Target, a DUF1641 domain-containing protein from Thermocrinis: MTREYEFGLNLLNKIHEELEALSKVEDRKLAKELTQAVINPIIASAYQIKVGEGPHKDKLLGILFPLIRELRELQDLEKVRALAFELLQTLDGAKEEVSLKEEEKS

Starting nanobody (VHH): EVQLVESGGGLVKPGGSLRLSCAASGFTFSSYDMFWFRQAPGKEREFVSAISSDGSTDYADSVKGRFTISRDNAKNSLYLQMNSLRAEDTAVYYCVTDELTANDFVFYWGQGTLVTVSS

Predicted complex (target, then binder):
């Protein structure tokens, strides 16, 4: 696991509450406000994960890239909710595996 | 062709200020999110700041409160005002944008401008 990948996960962890709200959003005005809060960290994290190495990298990118597209268009809130939810679940799995690998090596 | 050209780097003492600029061409600047990244000698490139196409801004914790990102869409230019500089801010600073196509996620990087913070 590389430092770039860790930087990417940290950026996403900082917006955890916004991602939770995004996974449940039904109001388009709220969805736009949440998008403004998360879009930059999401894009920066996608870069850091893409150039780094870590657990679930390909799955994270497979969620992040479509999520960036949907947030920029903000037309299909069902997709936005589903991708945000899947991102949260995948982040929990990635963090758990990072902790397990660090314990095994120490 | 996407071109990003940074300028404004130099040598400055701790506590000083610098303003970086990035001239953009080859794309519709106002429609793209813009980023500053930096790379210290022997370290990985790291996120510094972002400004979205709608003007929303974000900062890495290490620079929050000291750096200010801005853009001028009429001039196709991105800026980074750096105040209260520290030795740890010494790095090459890159102007960055992304493009997401149907099949790929591509980042475009400038050549960078060197900032050295030293006594």
């Amino acid at each position: 696991m590389t430092r770039e990948y860790e930087f990417g996960l940290n950026l996403l962890n900082k917006i955890h509450e916004e991602l939770e709200a995004l996974s449940k959003v039904e109001d388009r005005k709220l969805a736009k406000e949440l998008t403004q809060a998360v879009i930059n960290p999401i894009i920066a994290s996608a870069y850091q994960i893409k150039v780094g190495e870590g657990p679930h990298k390909d799955k994270l990118l497979g969620i992040l890239f479509p999520l960036i597209r949907e947030l920029r268009e903000l037309q299909d809130l069902e997709k936005v909710r589903a991708l945000a939810f899947e991102l949260l679940q995948t982040l929990d799995g990635a963090k758990e595996e990072v902790s397990l690998k660090e314990e095994e090596k120490s | 062709e996407v071109q990003l050209v940074e300028s404004g780097g130099g040598l400055v003492k701790p506590g000083g200020s610098l303003r970086l600029s990035c001239a953009a061409s080859g794309f519709t600047f106002s429609s793209y999110d813009m980023f500053w990244f930096r790379q210290a000698p022997g370290k990985e490139r790291e996120f510094v700041s972002a400004i979205s196409s709608d003007g929303s801004t974000d900062y890495a914790d290490s620079v929050k409160g000291r750096f200010t990102i801005s853009r001028d869409n009429a001039k196709n230019s991105l800026y980074l005002q750096m105040n209260s500089l520290r030795a740890e801010d010494t790095a090459v600073y890159y102007c960055v944008t992304d493009e997401l196509t149907a099949n790929d996620f591509v980042f475009y990087w400038g050549q960078g401008t060197l900032v050295t913070v030293s006594s």

The site lay on the target's helices. Target I43, A44 and Y47 met aromatic side chains from the nanobody, while target A46, F65 and I68 formed a nonpolar patch under CDR3. CDR2 faced target Q36, N40 and P41, and target K14, K50 and R72 formed salt bridges with nanobody aspartates.

All structures and binding outcomes described here were predicted computationally, and none was measured. Each mutant was compared with the template, meaning the best design up to that point. Numbering is sequential along each chain and follows no antibody scheme, and residues belong to the nanobody unless marked as the target's.

## Mutant 1: S52L

The CDR2 replacement S52L reduced predicted binding. S52 had only grazed target N40, and with leucine in its place the complex could not be modelled with confidence. The larger side chain may have lacked room, although there was no reliable structure to confirm this.

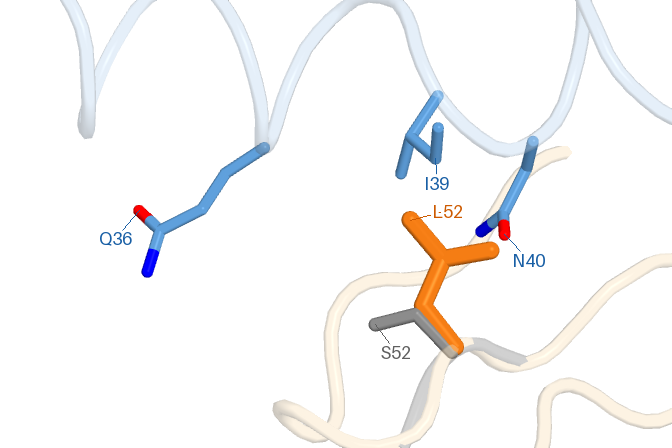
S52L laid onto the template's pose, with the old side chain in gray, the new one in orange and target Q36, I39 and N40 in blue. In every panel, a dashed line is a polar contact in that particular model; the text goes by what most predictions agree on, which may be fewer bonds.

## Mutant 2: D98Q

Predicted affinity fell sharply with D98Q in CDR3. The aspartate had rested against target I43 and formed a salt bridge with target R72, whereas the mutant had no dependable binding pose. Glutamine is longer and uncharged, so disruption of the ion pair was a plausible cause.

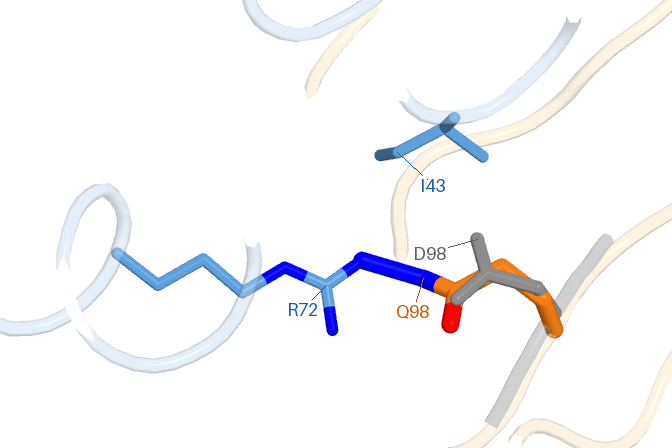
D98Q with target I43 and R72.

## Mutant 3: D58R

D58R, in CDR2, left predicted binding essentially unchanged, and the template was kept. Arginine stayed against target P41 but gave up the aspartate's hydrogen bond and packing with target N40. That asparagine also lost its bond to the S56 backbone and gained one from S52, an exchange that may have offset the losses.

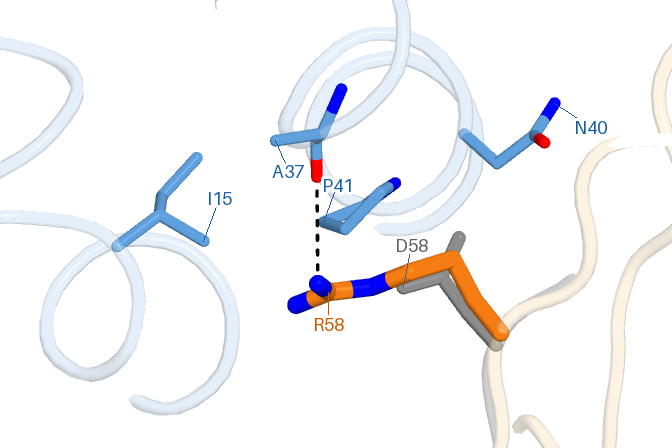
D58R with target I15, A37, N40 and P41.

## Mutant 4: S56T

The S56T mutant was predicted to bind about as well as the template and was not adopted. In CDR2, the S56 backbone had hydrogen-bonded to target N40, while threonine only brushed target Q36 and N40. That bond seemed to contribute little in this background.

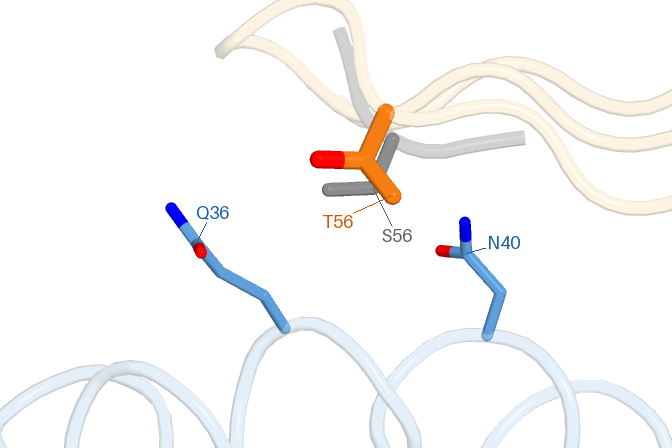
S56T with target Q36 and N40.

## Mutant 5: D33T

With D33T in CDR1, the nanobody was predicted to bind worse. D33 had joined D98 in pairing with target R72, and the mutant could not be placed reliably on the target. Threonine can form hydrogen bonds but carries no charge, which probably made it a poorer partner for the arginine.

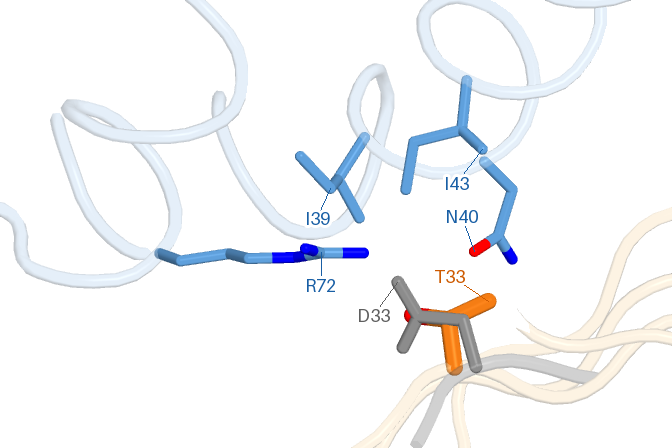
D33T with target I39, N40, I43 and R72.

## Mutant 6: D54A

Predicted affinity rose with the CDR2 replacement D54A, and this mutant became the template. The aspartate's hydrogen bond to target Q36 gave way to a marginal alanine contact, while S56 gained a hydrogen bond to the backbone of the same glutamine. A small, uncharged residue may have let the loop settle more favorably against the helix.

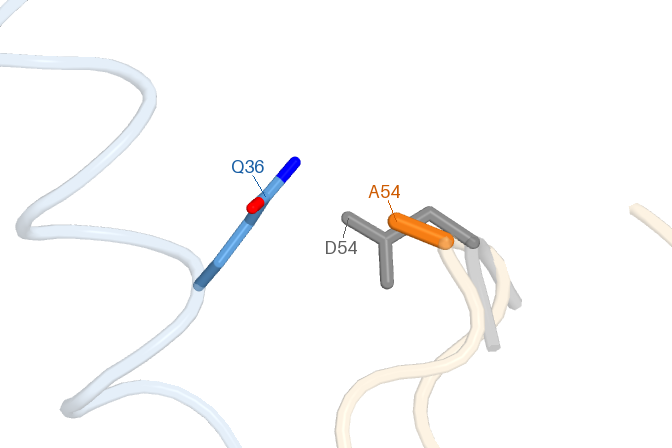
D54A with target Q36.

## Mutant 7: A102W

A102W in CDR3 greatly reduced predicted binding. Tryptophan, like alanine, scarcely reached target R69, so its bulk added no local packing. Elsewhere, F47 gained contact with target F7 and F105 with target Y47, but D58 lost its hydrogen bond to target N40. These scattered changes suggested a shifted interface without clearly explaining so large a loss.

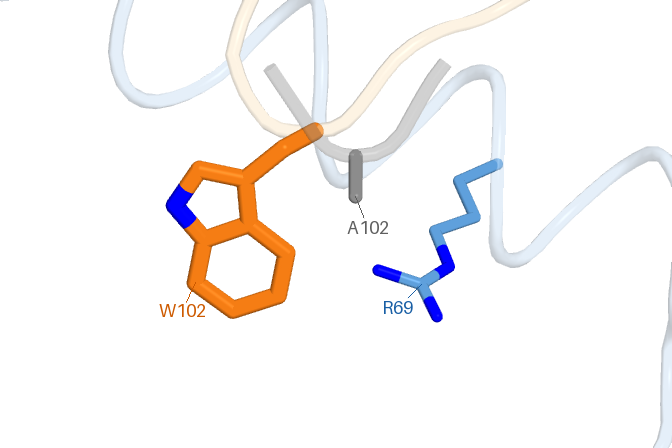
A102W with target R69.

## Mutant 8: T57I

The T57I mutant was predicted to bind better, and the template now carried D54A/T57I. Both side chains at this CDR2 position made only glancing contact with target N40, so the contacts did not explain the gain. Isoleucine keeps threonine's β-branching without its hydroxyl and might have acted on the nanobody's own conformation.

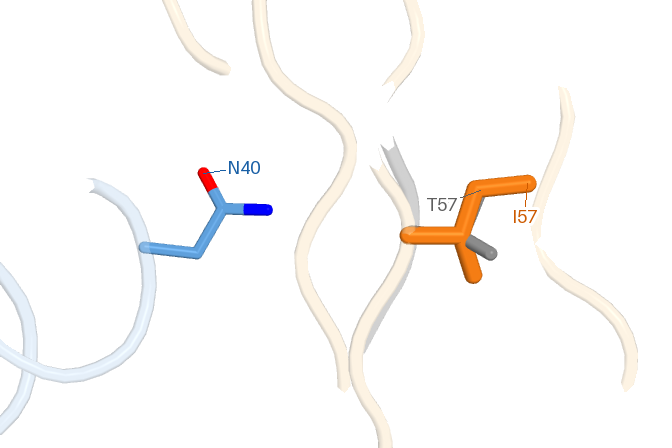
T57I with target N40.

## Mutant 9: D104S

A large fall in predicted affinity followed D104S in CDR3. The salt bridge to target K50 disappeared, and the short, neutral serine found no consistent partner. Although the R45 backbone gained a hydrogen bond to target Q48, D58 lost its packing with target P41 and D98 with target I43. The ion pair may therefore have helped position the wider interface.

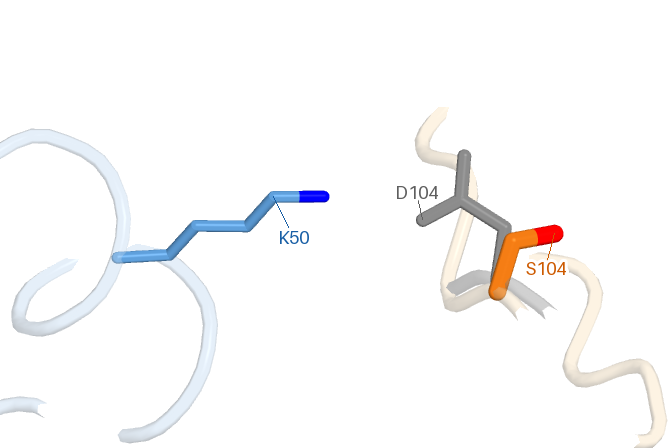
D104S with target K50.

## Mutant 10: L100I

Predicted binding was reduced by L100I in CDR3. In the template, leucine lay across target F65, I68 and R69, but isoleucine retained only target I68. Since these side chains are isomers, shape was the likely cause: branching closer to the backbone appeared to cover less of the patch.

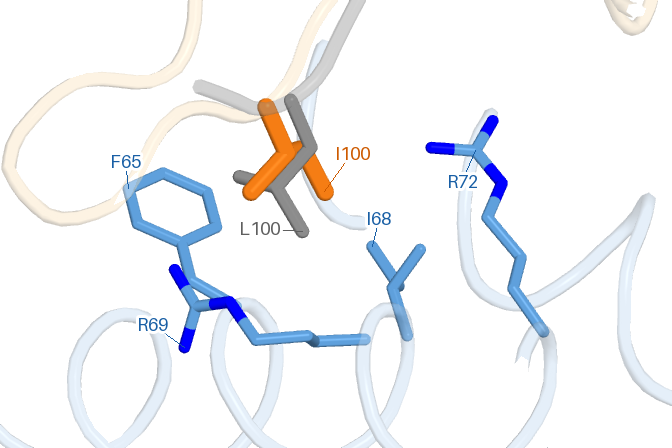
L100I with target F65, I68, R69 and R72.

## Mutant 11: A54S

A54S lowered predicted affinity, so alanine stayed in the template. Both residues just skimmed target Q36, and no contact change accounted for the difference. Alanine had now outperformed both aspartate and serine, suggesting that a polar group here cost more to desolvate than it returned in hydrogen bonding.

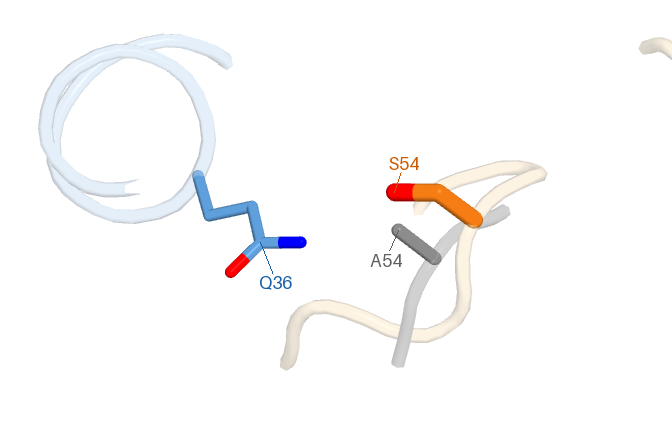
A54S with target Q36.

## Mutant 12: L100E

The nanobody carrying L100E was predicted to bind worse. Glutamate kept contact with target R69 and added a salt bridge to target R72, but lost the leucine's packing with target F65 and I68. D98 also came away from target I43. As with isoleucine, poorer coverage of the nonpolar patch probably mattered, and another acid beside an already paired arginine did not compensate.

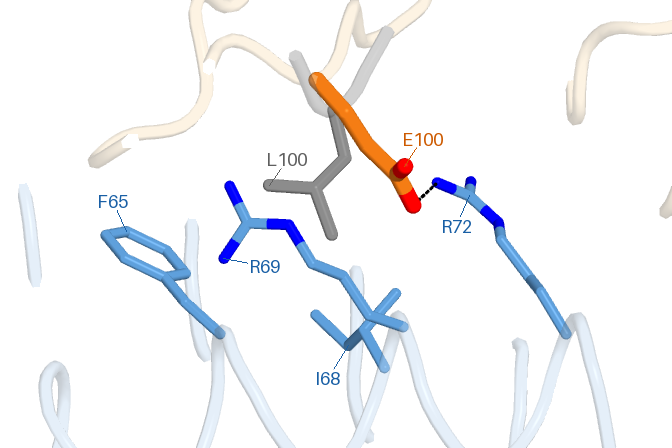
L100E with target F65, I68, R69 and R72.

## Mutant 13: S56E

With S56E, predicted affinity fell steeply. Glutamate preserved the packing against target Q36 and the backbone hydrogen bond to target N40, but lost the serine's bond to the target Q36 backbone. A new bond from the A102 backbone to target R69 did not make up for it. A carboxylate cannot donate a hydrogen bond as a hydroxyl can, and the earlier tolerance of threonine, though on a different template, also pointed to a preference for a small, neutral residue.

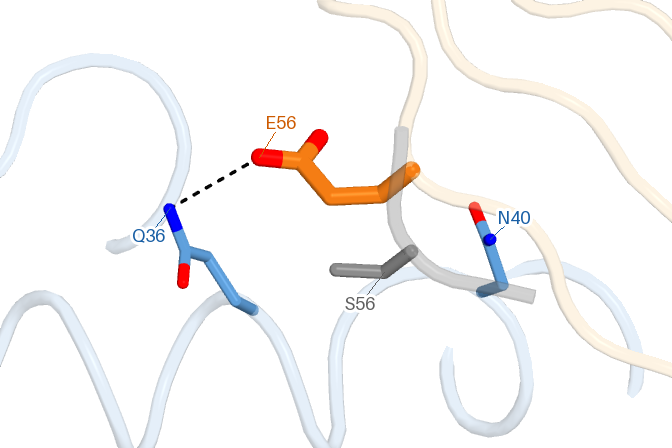
S56E with target Q36 and N40.

## Mutant 14: D98I

D98I was predicted to bind far worse than the template. Isoleucine maintained the contact with target I43 but could not form the salt bridge to target R72. Nonpolar packing alone thus seemed insufficient, in line with the result for neutral glutamine.

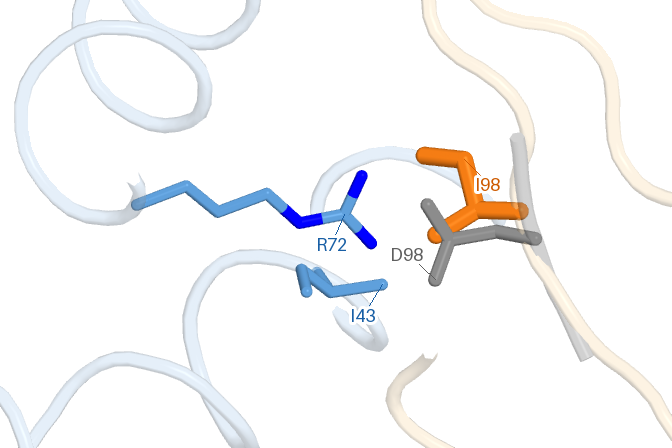
D98I with target I43 and R72.

## Mutant 15: D33V

Predicted binding was strongly reduced by D33V. Valine traded the salt bridge with target R72 for packing against target I43. F35 gained contact with target A44 and the A102 backbone bonded to target R69, while D58 lost its packing with target P41. Since both threonine and valine fell short, the negative charge was probably what this position supplied.

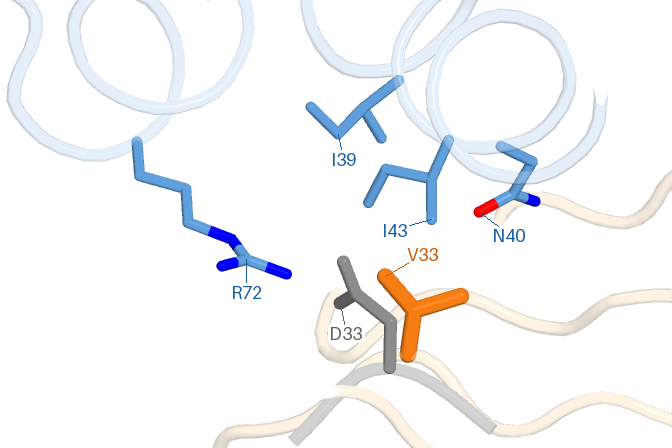
D33V with target I39, N40, I43 and R72.

## Mutant 16: D98E

D98E caused a large drop in predicted affinity. Glutamate kept both the target I43 contact and the target R72 salt bridge, and hydrogen bonds appeared from R45 to target Y47 and from the A102 backbone to target R69. The contacts therefore offered no explanation. Taken with glutamine and isoleucine, the result suggested that position 98 needed aspartate's short reach as well as its charge.

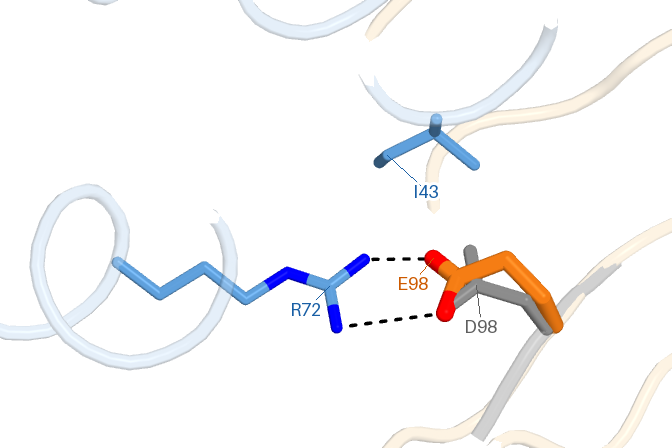
D98E with target I43 and R72.

## Mutant 17: F35T

The CDR1 mutant F35T was predicted to bind much worse. The phenyl ring had lain against target I43, and no trustworthy arrangement of the complex emerged with threonine. A small, polar side chain presumably left a gap over this hydrophobic part of the helix.

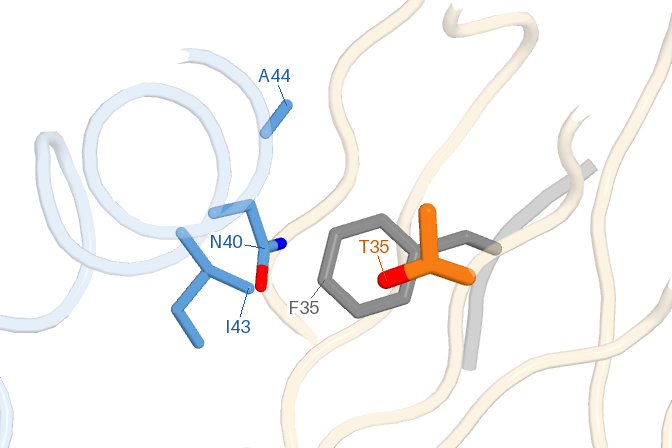
F35T with target N40, I43 and A44.

## Mutant 18: F105L

F105L in CDR3 greatly improved predicted binding and was carried forward. Leucine retained the packing with target A46 and F65 and the backbone hydrogen bond to target K50, but lost the ring's contact with target I68, which L100 still covered. The A102 backbone gained a bond to target R69, although that bond had also appeared in much poorer mutants and could not explain the gain alone. The smaller, more flexible side chain may have fitted the patch with less strain.

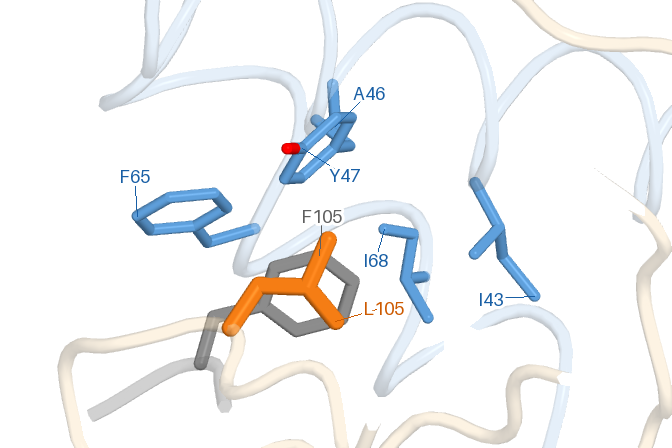
F105L with target I43, A46, Y47, F65 and I68.

## Final design and preferences of the site

The best design overall was D54A/T57I/F105L. It had a confidently modelled interface and was predicted to bind far better than the starting nanobody.

Final sequence: EVQLVESGGGLVKPGGSLRLSCAASGFTFSSYDMFWFRQAPGKEREFVSAISSAGSIDYADSVKGRFTISRDNAKNSLYLQMNSLRAEDTAVYYCVTDELTANDLVFYWGQGTLVTVSS

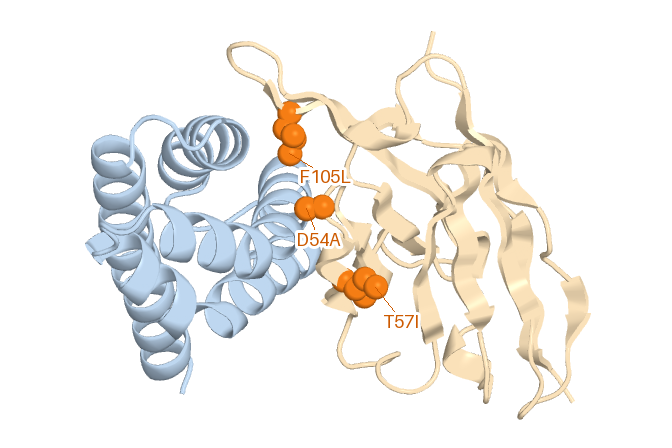
The final complex, with the target in pale blue, the nanobody in pale orange and the side chains that differ from the start as orange spheres.

The predictions favored a binder that combined well-placed acids with closely fitted hydrophobic residues. The favored acids were D33 and D98 against target R72, and D104 against target K50. Nonpolar packing was best served by phenylalanine at 35 over target I43, and by leucines at 100 and 105 over target A46, F65 and I68. F37, F47, F107 and W109 added further packing, and D61 paired with target K14, but these positions were not varied.

In CDR2, the predictions favored small residues at 52, 54 and 56 (serine, alanine and serine) and isoleucine at 57, while position 58 tolerated a reversal of charge. They disfavored neutralizing D33, D98 or D104, lengthening D98 even to glutamate, and shrinking F35 to threonine. They also weighed against added bulk at 52 or 102, a polar residue at 54, glutamate at 56, and either isoleucine or glutamate at 100.